Q: How does a binder grip a patch where oily side chains lie beside acidic ones and exposed backbone? The target is a rhodanese domain-containing protein from Triparma, possibly just one domain of it.

Target sequence: MSFQCPPNDAQQLLSSPGHVYLDVRTSSEFEAYHVPGSFNIPCFETGGGYGLEPVEEFVENVRETFGDPDMAPTFIVGCKIGQRSLAGMGRLRDVGYNAVNLDGGIDTWAAMGLPIEYVEAEGGNADDLFL

Starting nanobody, the first incumbent: EVQLVESGGGQVETGGSLRLSCQASGSISSINLMAWFRQRPGKEREFVATIFNFIDVTTYGSSVKGRFTISRDNAKSTVYLQMNSLKPEDTAVYYCYAKLYRSESWGQGTQVTVSS

Modelled complex:
Amino acid sequence: MSFQCPPNDAQQLLSSPGHVYLDVRTSSEFEAYHVPGSFNIPCFETGGGYGLEPVEEFVENVRETFGDPDMAPTFIVGCKIGQRSLAGMGRLRDVGYNAVNLDGGIDTWAAMGLPIEYVEAEGGNADDLFL
Amino acid sequence: EVQLVESGGGQVETGGSLRLSCQASGSISSINLMAWFRQRPGKEREFVATIFNFIDVTTYGSSVKGRFTISRDNAKSTVYLQMNSLKPEDTAVYYCYAKLYRSESWGQGTQVTVSS
Repeated sequence: MSFQCPPNDAQQLLSSPGHVYLDVRTSSEFEAYHVPGSFNIPCFETGGGYGLEPVEEFVENVRETFGDPDMAPTFIVGCKIGQRSLAGMGRLRDVGYNAVNLDGGIDTWAAMGLPIEYVEAEGGNADDLFL
Repeated sequence: EVQLVESGGGQVETGGSLRLSCQASGSISSINLMAWFRQRPGKEREFVATIFNFIDVTTYGSSVKGRFTISRDNAKSTVYLQMNSLKPEDTAVYYCYAKLYRSESWGQGTQVTVSS
């Protein structure tokens, strides 16, 4: 049983309190373009030689960023076409996070005319007075 | 390391309001999130509210949603908990919490007492 969310429904949810677009594509894919306001934690990355391999620490990385499930937001999990993010969503739900999958991924999101950011910003990980 | 200092606790009547403050110092640029927890008499410490550093998102425990609001003032390195419509069940020691990569910090706590 999948928890699929079409892009227009995802956009509506993301305007609600307590929701985050979690982009589980590779770091390189995210840096090229992404949904505005999304946060990147890859669930697959390039391994030691070729191809994409599961990131064993994916759930730990989410926990380090967003805390334990009871304090974390609900995730809209997205990748390019919705397949990697379905696996990532499953891993998060197995440990108690609230998560749904972006049906069709960022490709469908973009095809429907929803906003895309093309940014090589340093600021997302940089300091401010509170960070 | 990060040090957290809570203030603003006290005694208030049912239906009243209080605002708690938590000032952070030290390696504050490393904080991923800040939160409030509370420990009611005879109970384990429980989650109240979270605010995240890199995204404008807040989350709340079910018993406080709609009554409590977490917010921040970046210029003062301070997180607040606005507590409205207080009930006797909200009587607890409230703790500020910060999560960093592979570590966490807790404040010493501030007492909130809601009288009938």

A: It has to cover the oily surface while supplying partners for the polar groups it buries. Every structure and binding effect here is a prediction, and none is measured. Numbering runs sequentially along each chain, without an antibody scheme, and all mutations are in the binder.

Q: Does combining N32M, F52S and F54W weaken the interaction?

A: Yes, the predicted interaction is far weaker, with no reliable placement on the target. In the incumbent, Asn32 in CDR1 hydrogen-bonds to the backbone of the target's Glu64. In CDR2, Phe52 rests on the target's Phe66 and Pro73, and Phe54 on its Phe39. Losing either a polar partner or a ring could matter.

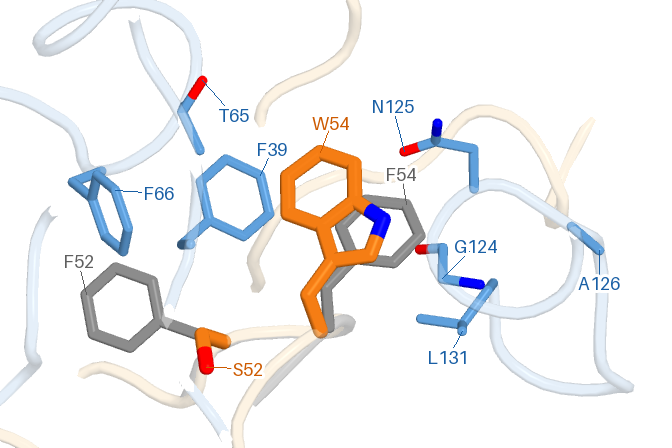
F54W and F52S overlaid on the earlier pose near Phe39 and Phe66, with old side chains gray, new ones orange and target residues blue. Here and below, any dashes link polar atoms that lie close in one sampled model; some don't hold up in repeat predictions, and the text doesn't count them.

Q: Would you expect I55E with T59I, both in CDR2, to loosen the binder's hold?

A: Yes, the modelled hold loosens sharply. Ile55 covers the target's Val20, while Thr59 bonds to its Met71 backbone and touches Pro73. The new contacts are uncertain, but glutamate would bring charge to an oily spot, and isoleucine has no hydroxyl.

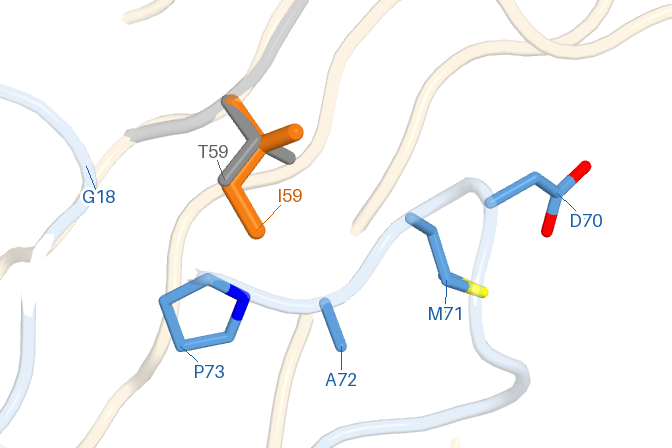
T59I overlaid on the earlier pose near the target's Met71 and Pro73.

Q: Tell me whether S30F, L33W and K99N leave binding better or worse.

A: Far worse, by prediction, with no settled binding geometry. In CDR1, Ser30 has no lasting contact, and Leu33 lies against the target's Phe66 and Met71, where tryptophan may be too bulky. Asparagine also cannot reproduce the salt bridge from Lys99 in CDR3 to the target's Glu64.

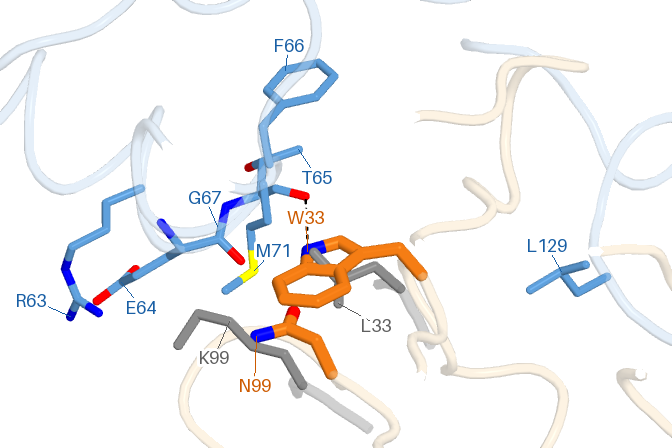
L33W and K99N near the target's Glu64, Phe66 and Met71.

Q: Does L33E with F52L weaken the interaction?

A: Yes, greatly, in the prediction, and the candidate cannot be placed with confidence. Both original side chains touch the target's Phe66. Burying a carboxylate there is probably costly, and leucine lacks the flat face of a ring.

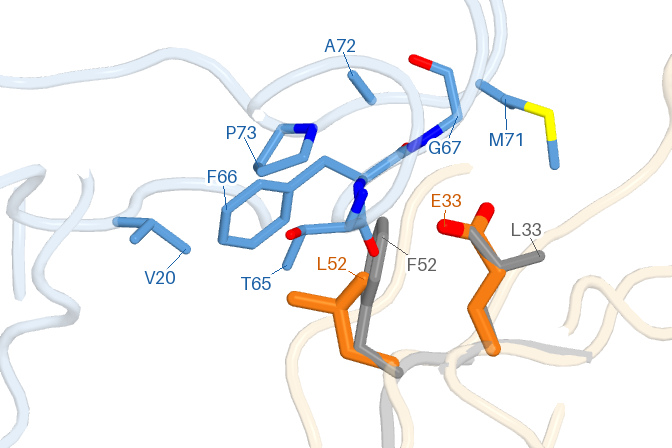
L33E and F52L overlaid on the earlier pose near the target's Phe66 and Met71.

Q: Would you expect S30R with R102G to loosen the hold?

A: Yes, it is predicted to loosen greatly, leaving the arrangement unclear. Ser30 has no stable partner, and Arg102 in CDR3 bonds to the target's Glu64 through its own backbone. Glycine retains that backbone, so the contacts don't explain the loss, though added loop flexibility might.

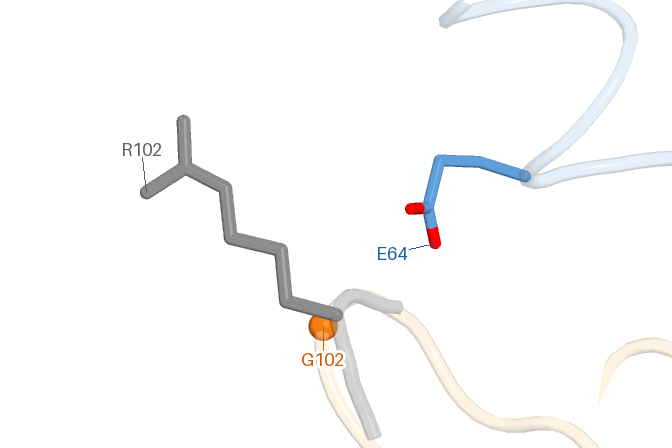
R102G overlaid on the earlier pose beside the target's Glu64.

Q: Do F52M and L100S leave binding better or worse than the incumbent's?

A: Much worse, as computed, with no dependable complex. Leu100 in CDR3 only grazes the target's Glu64. Flexible methionine may replace the ring poorly against the target's Phe66 and Pro73, although Leu100 could matter for loop shape.

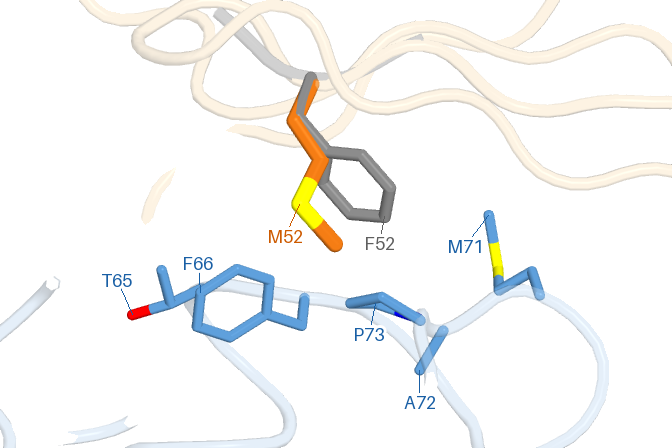
F52M overlaid on the earlier pose near the target's Phe66 and Pro73.

Q: Does I28T with L33A, both in CDR1, weaken the interaction?

A: No, the predicted interaction tightens, and this candidate becomes the incumbent. Position 28 makes no regular contact before or after. Ala33 gives up leucine's packing on the target's Phe66 and merely brushes Met71, so contacts don't explain the gain. A small, neutral residue may fit more easily here, but Thr28 could contribute too.

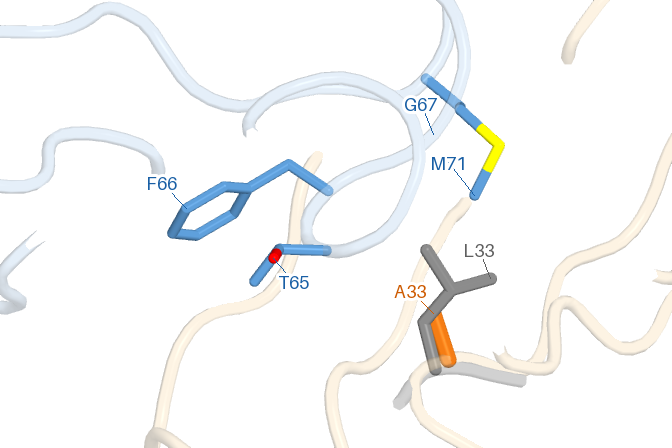
L33A near the target's Phe66 and Met71.

Q: Would you expect I55R with K99T to loosen the hold?

A: Yes, the computed hold is far looser, and the binder's position is uncertain. Arginine would put a charge beside the target's Val20, where isoleucine fits, and threonine cannot supply the positive charge Lys99 offers the target's Glu64.

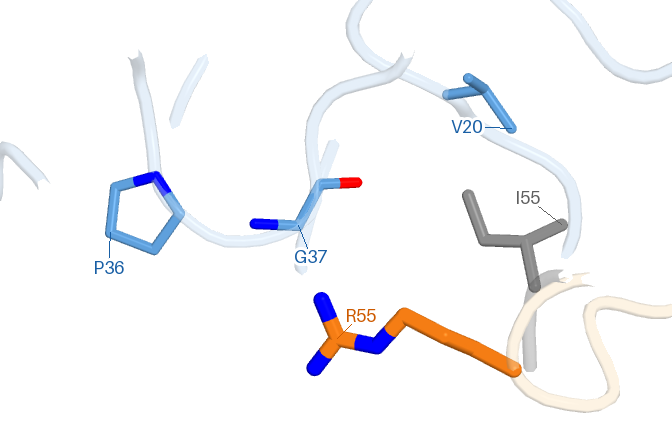
I55R overlaid on the earlier pose near the target's Val20.

Q: Tell me whether F52Y, F54I and Y101R leave binding better or worse.

A: Better, in the prediction, so all three join the incumbent. Tyr52 keeps the packing on the target's Phe66 and Pro73 and adds a hydrogen bond to the Phe66 backbone. Ile54 still touches the target's Phe39 and Thr65 but loses the contact Phe54 has with Phe66 in the outgoing incumbent.

In CDR3, Arg101 forms a salt bridge with the target's Glu64, where tyrosine only packs. Meanwhile Lys99 loses its bridge to that glutamate, and Arg102 its backbone bond. Tyrosine's hydroxyl at 52 is a plausible source of the gain, but no mutation is isolated.

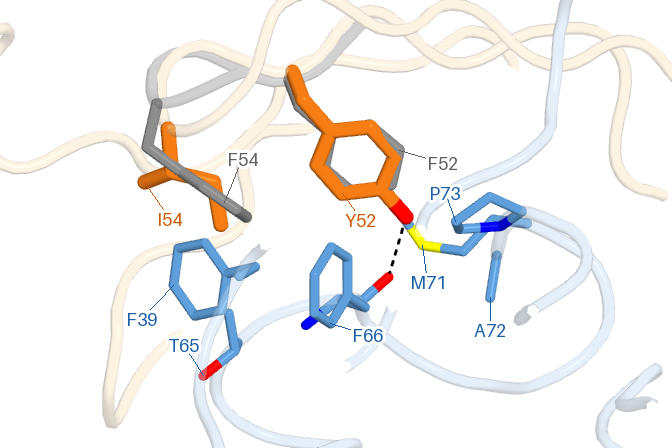
F52Y and F54I near the target's Phe39, Phe66 and Pro73.

Q: Does N32I with T59L weaken the interaction?

A: Yes, the modelled interaction is much weaker, with no trustworthy fit. Asn32 and Thr59 bond to the target's backbone at Glu64 and Met71, respectively. Hydrocarbon side chains can do neither and may leave those groups unsatisfied.

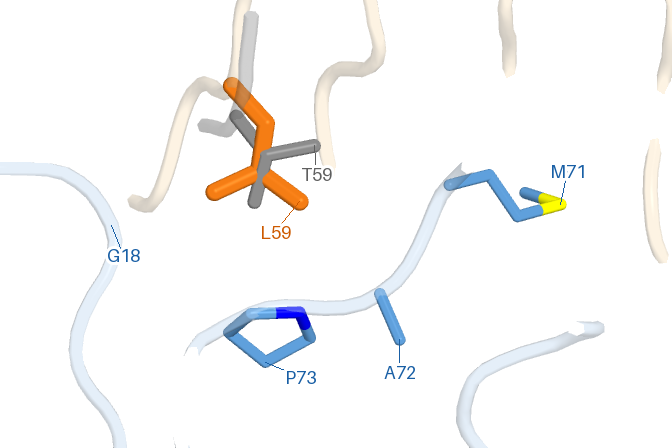
T59L near the target's Met71 and Pro73.

Q: Would you expect Y97V, K99S and R101P, all in CDR3, to loosen the hold?

A: Yes, severely, by prediction, and no clear complex emerges. Tyr97 covers the target's Met71, Lys99 lies along its Glu64 and Gly67, and Arg101 pairs with Glu64. The replacements are shorter and uncharged, and proline may also distort the loop.

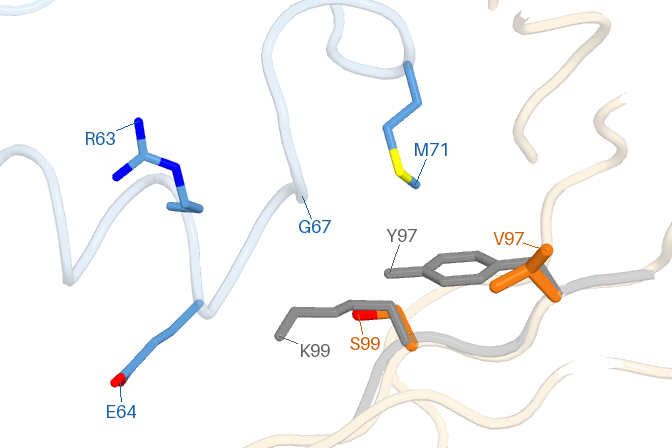
K99S and Y97V overlaid on the earlier pose near the target's Glu64 and Met71.

Q: Do T58V and Y97I leave binding better or worse?

A: Predicted binding is far worse, and the orientation is unresolved. Thr58 in CDR2 makes a backbone-to-backbone bond with the target's Gly18, which valine could in principle keep. Isoleucine may cover the target's Met71 less well than Tyr97 does, but the two effects can't be separated.

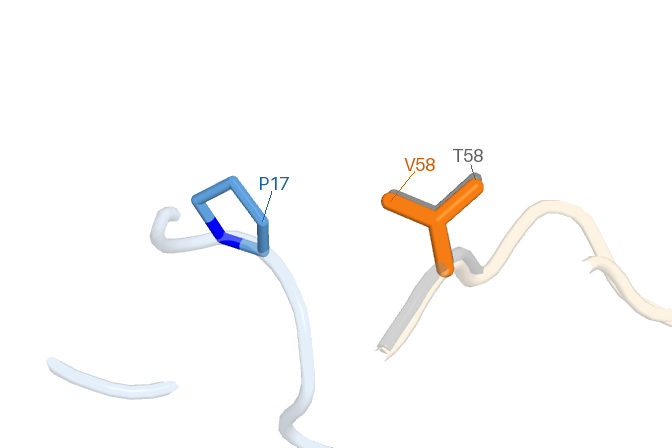
T58V near the target's Pro17.

Q: Does Y52L with T58H weaken the interaction?

A: Yes, the computed interaction weakens drastically, without a convincing placement. Leucine lacks both the ring and the hydroxyl that Tyr52 presents to the target's Phe66. Histidine might additionally disturb the backbone pairing with the target's Gly18.

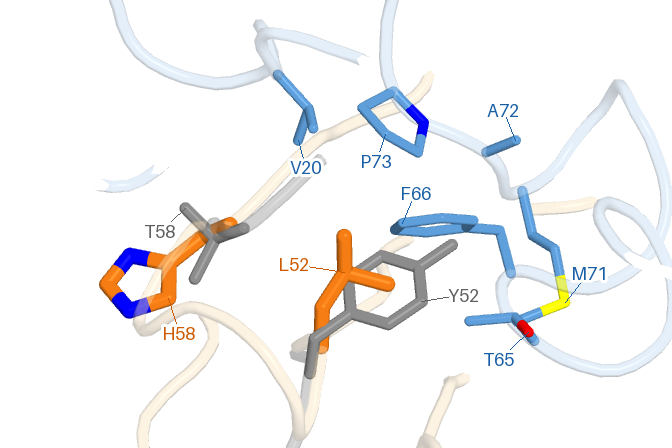
Y52L and T58H overlaid on the earlier pose near the target's Val20, Phe66 and Pro73.

Q: Would you expect N32G with Y52R to loosen the hold?

A: Yes, a far looser hold is expected, with the new contacts unknown. Glycine removes the amide that reaches the target's Glu64 backbone. Arginine can donate hydrogen bonds, but its charge probably suits the target's Phe66 and Pro73 poorly.

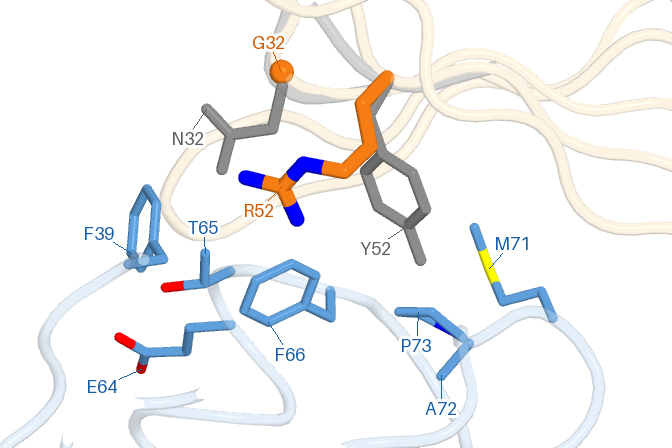
Y52R and N32G overlaid on the earlier pose near the target's Glu64, Phe66 and Pro73.

Q: Tell me whether T50E, Y52W and T59S leave binding better or worse.

A: Much worse, as modelled, with no well-defined fit. Thr50 in CDR2 packs against the target's Met71 and, like Thr59, bonds to its backbone. Glutamate would bring charge there, tryptophan may crowd the space Tyr52 fills, and serine keeps a hydroxyl but offers the target's Pro73 less surface.

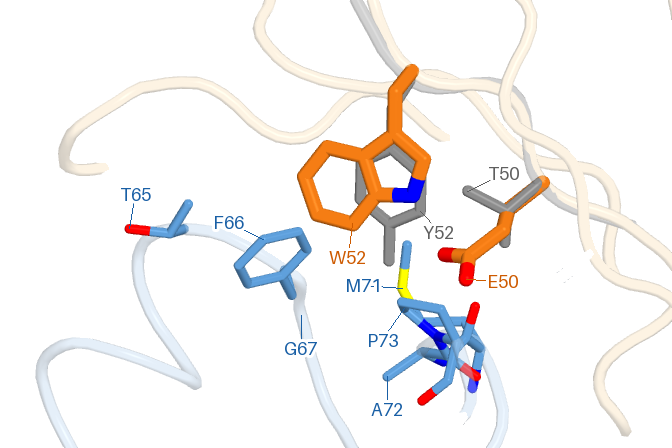
Y52W and T50E overlaid on the earlier pose near the target's Phe66 and Met71.

Q: Does N53T with I55V, both in CDR2, weaken the interaction?

A: No, predicted binding tightens, making this candidate the incumbent. Position 53 has no persistent contact either way. Val55 keeps the target's Val20 and also meets its Phe39, while the binder's Asn32 shifts its backbone partner from Glu64 to Thr65. The smaller side chain may let the loop settle differently, though Thr53 could share the credit.

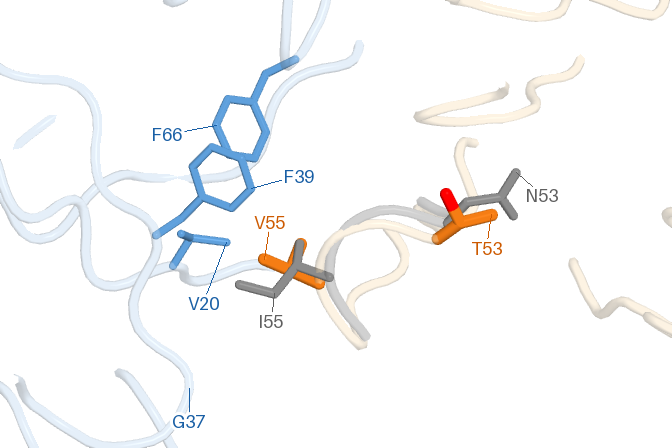
I55V and N53T near the target's Val20 and Phe39.

Q: Which design comes out best overall?

A: That incumbent, carrying I28T, L33A, F52Y, N53T, F54I, I55V and Y101R. Its interface is confidently modelled, and its predicted binding is far better than the starting nanobody's.

Its sequence: EVQLVESGGGQVETGGSLRLSCQASGSTSSINAMAWFRQRPGKEREFVATIYTIVDVTTYGSSVKGRFTISRDNAKSTVYLQMNSLKPEDTAVYYCYAKLRRSESWGQGTQVTVSS

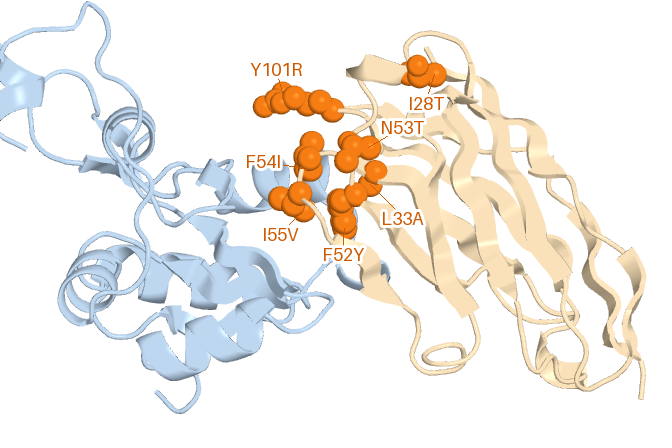
The final complex, with the target pale blue, the binder pale orange and side chains that differ from the start as orange spheres.

Q: What does this target want from a binder?

A: The predictions favor an oily surface edged with hydrogen-bonding groups. The binder's Phe47, in the framework, joins Thr50 and Tyr97 around the target's Met71. Compact hydrophobic residues at binder positions 54, 55 and 57 cover the target's Phe39 and Val20, and alanine is accommodated at 33.

Tyr52 does two jobs, packing on the target's Phe66 and Pro73 while bonding, in the best design, to the backbone of Phe66 and Met71. The binder's Thr50 and Thr59 also bond to the Met71 backbone, and Asn32 to that of Thr65. Positive charge in CDR3 suits the target's Glu64, with Lys99 alongside it and Arg102, rather than Arg101, making the salt bridge in the best design.

The predictions argue against charge at binder positions 33, 50, 52 and 55, anything tried at 52 besides phenylalanine or tyrosine, and replacing Asn32, Thr59, Tyr97 or Lys99. Because the mutations always come in groups, each of these warnings is an inference.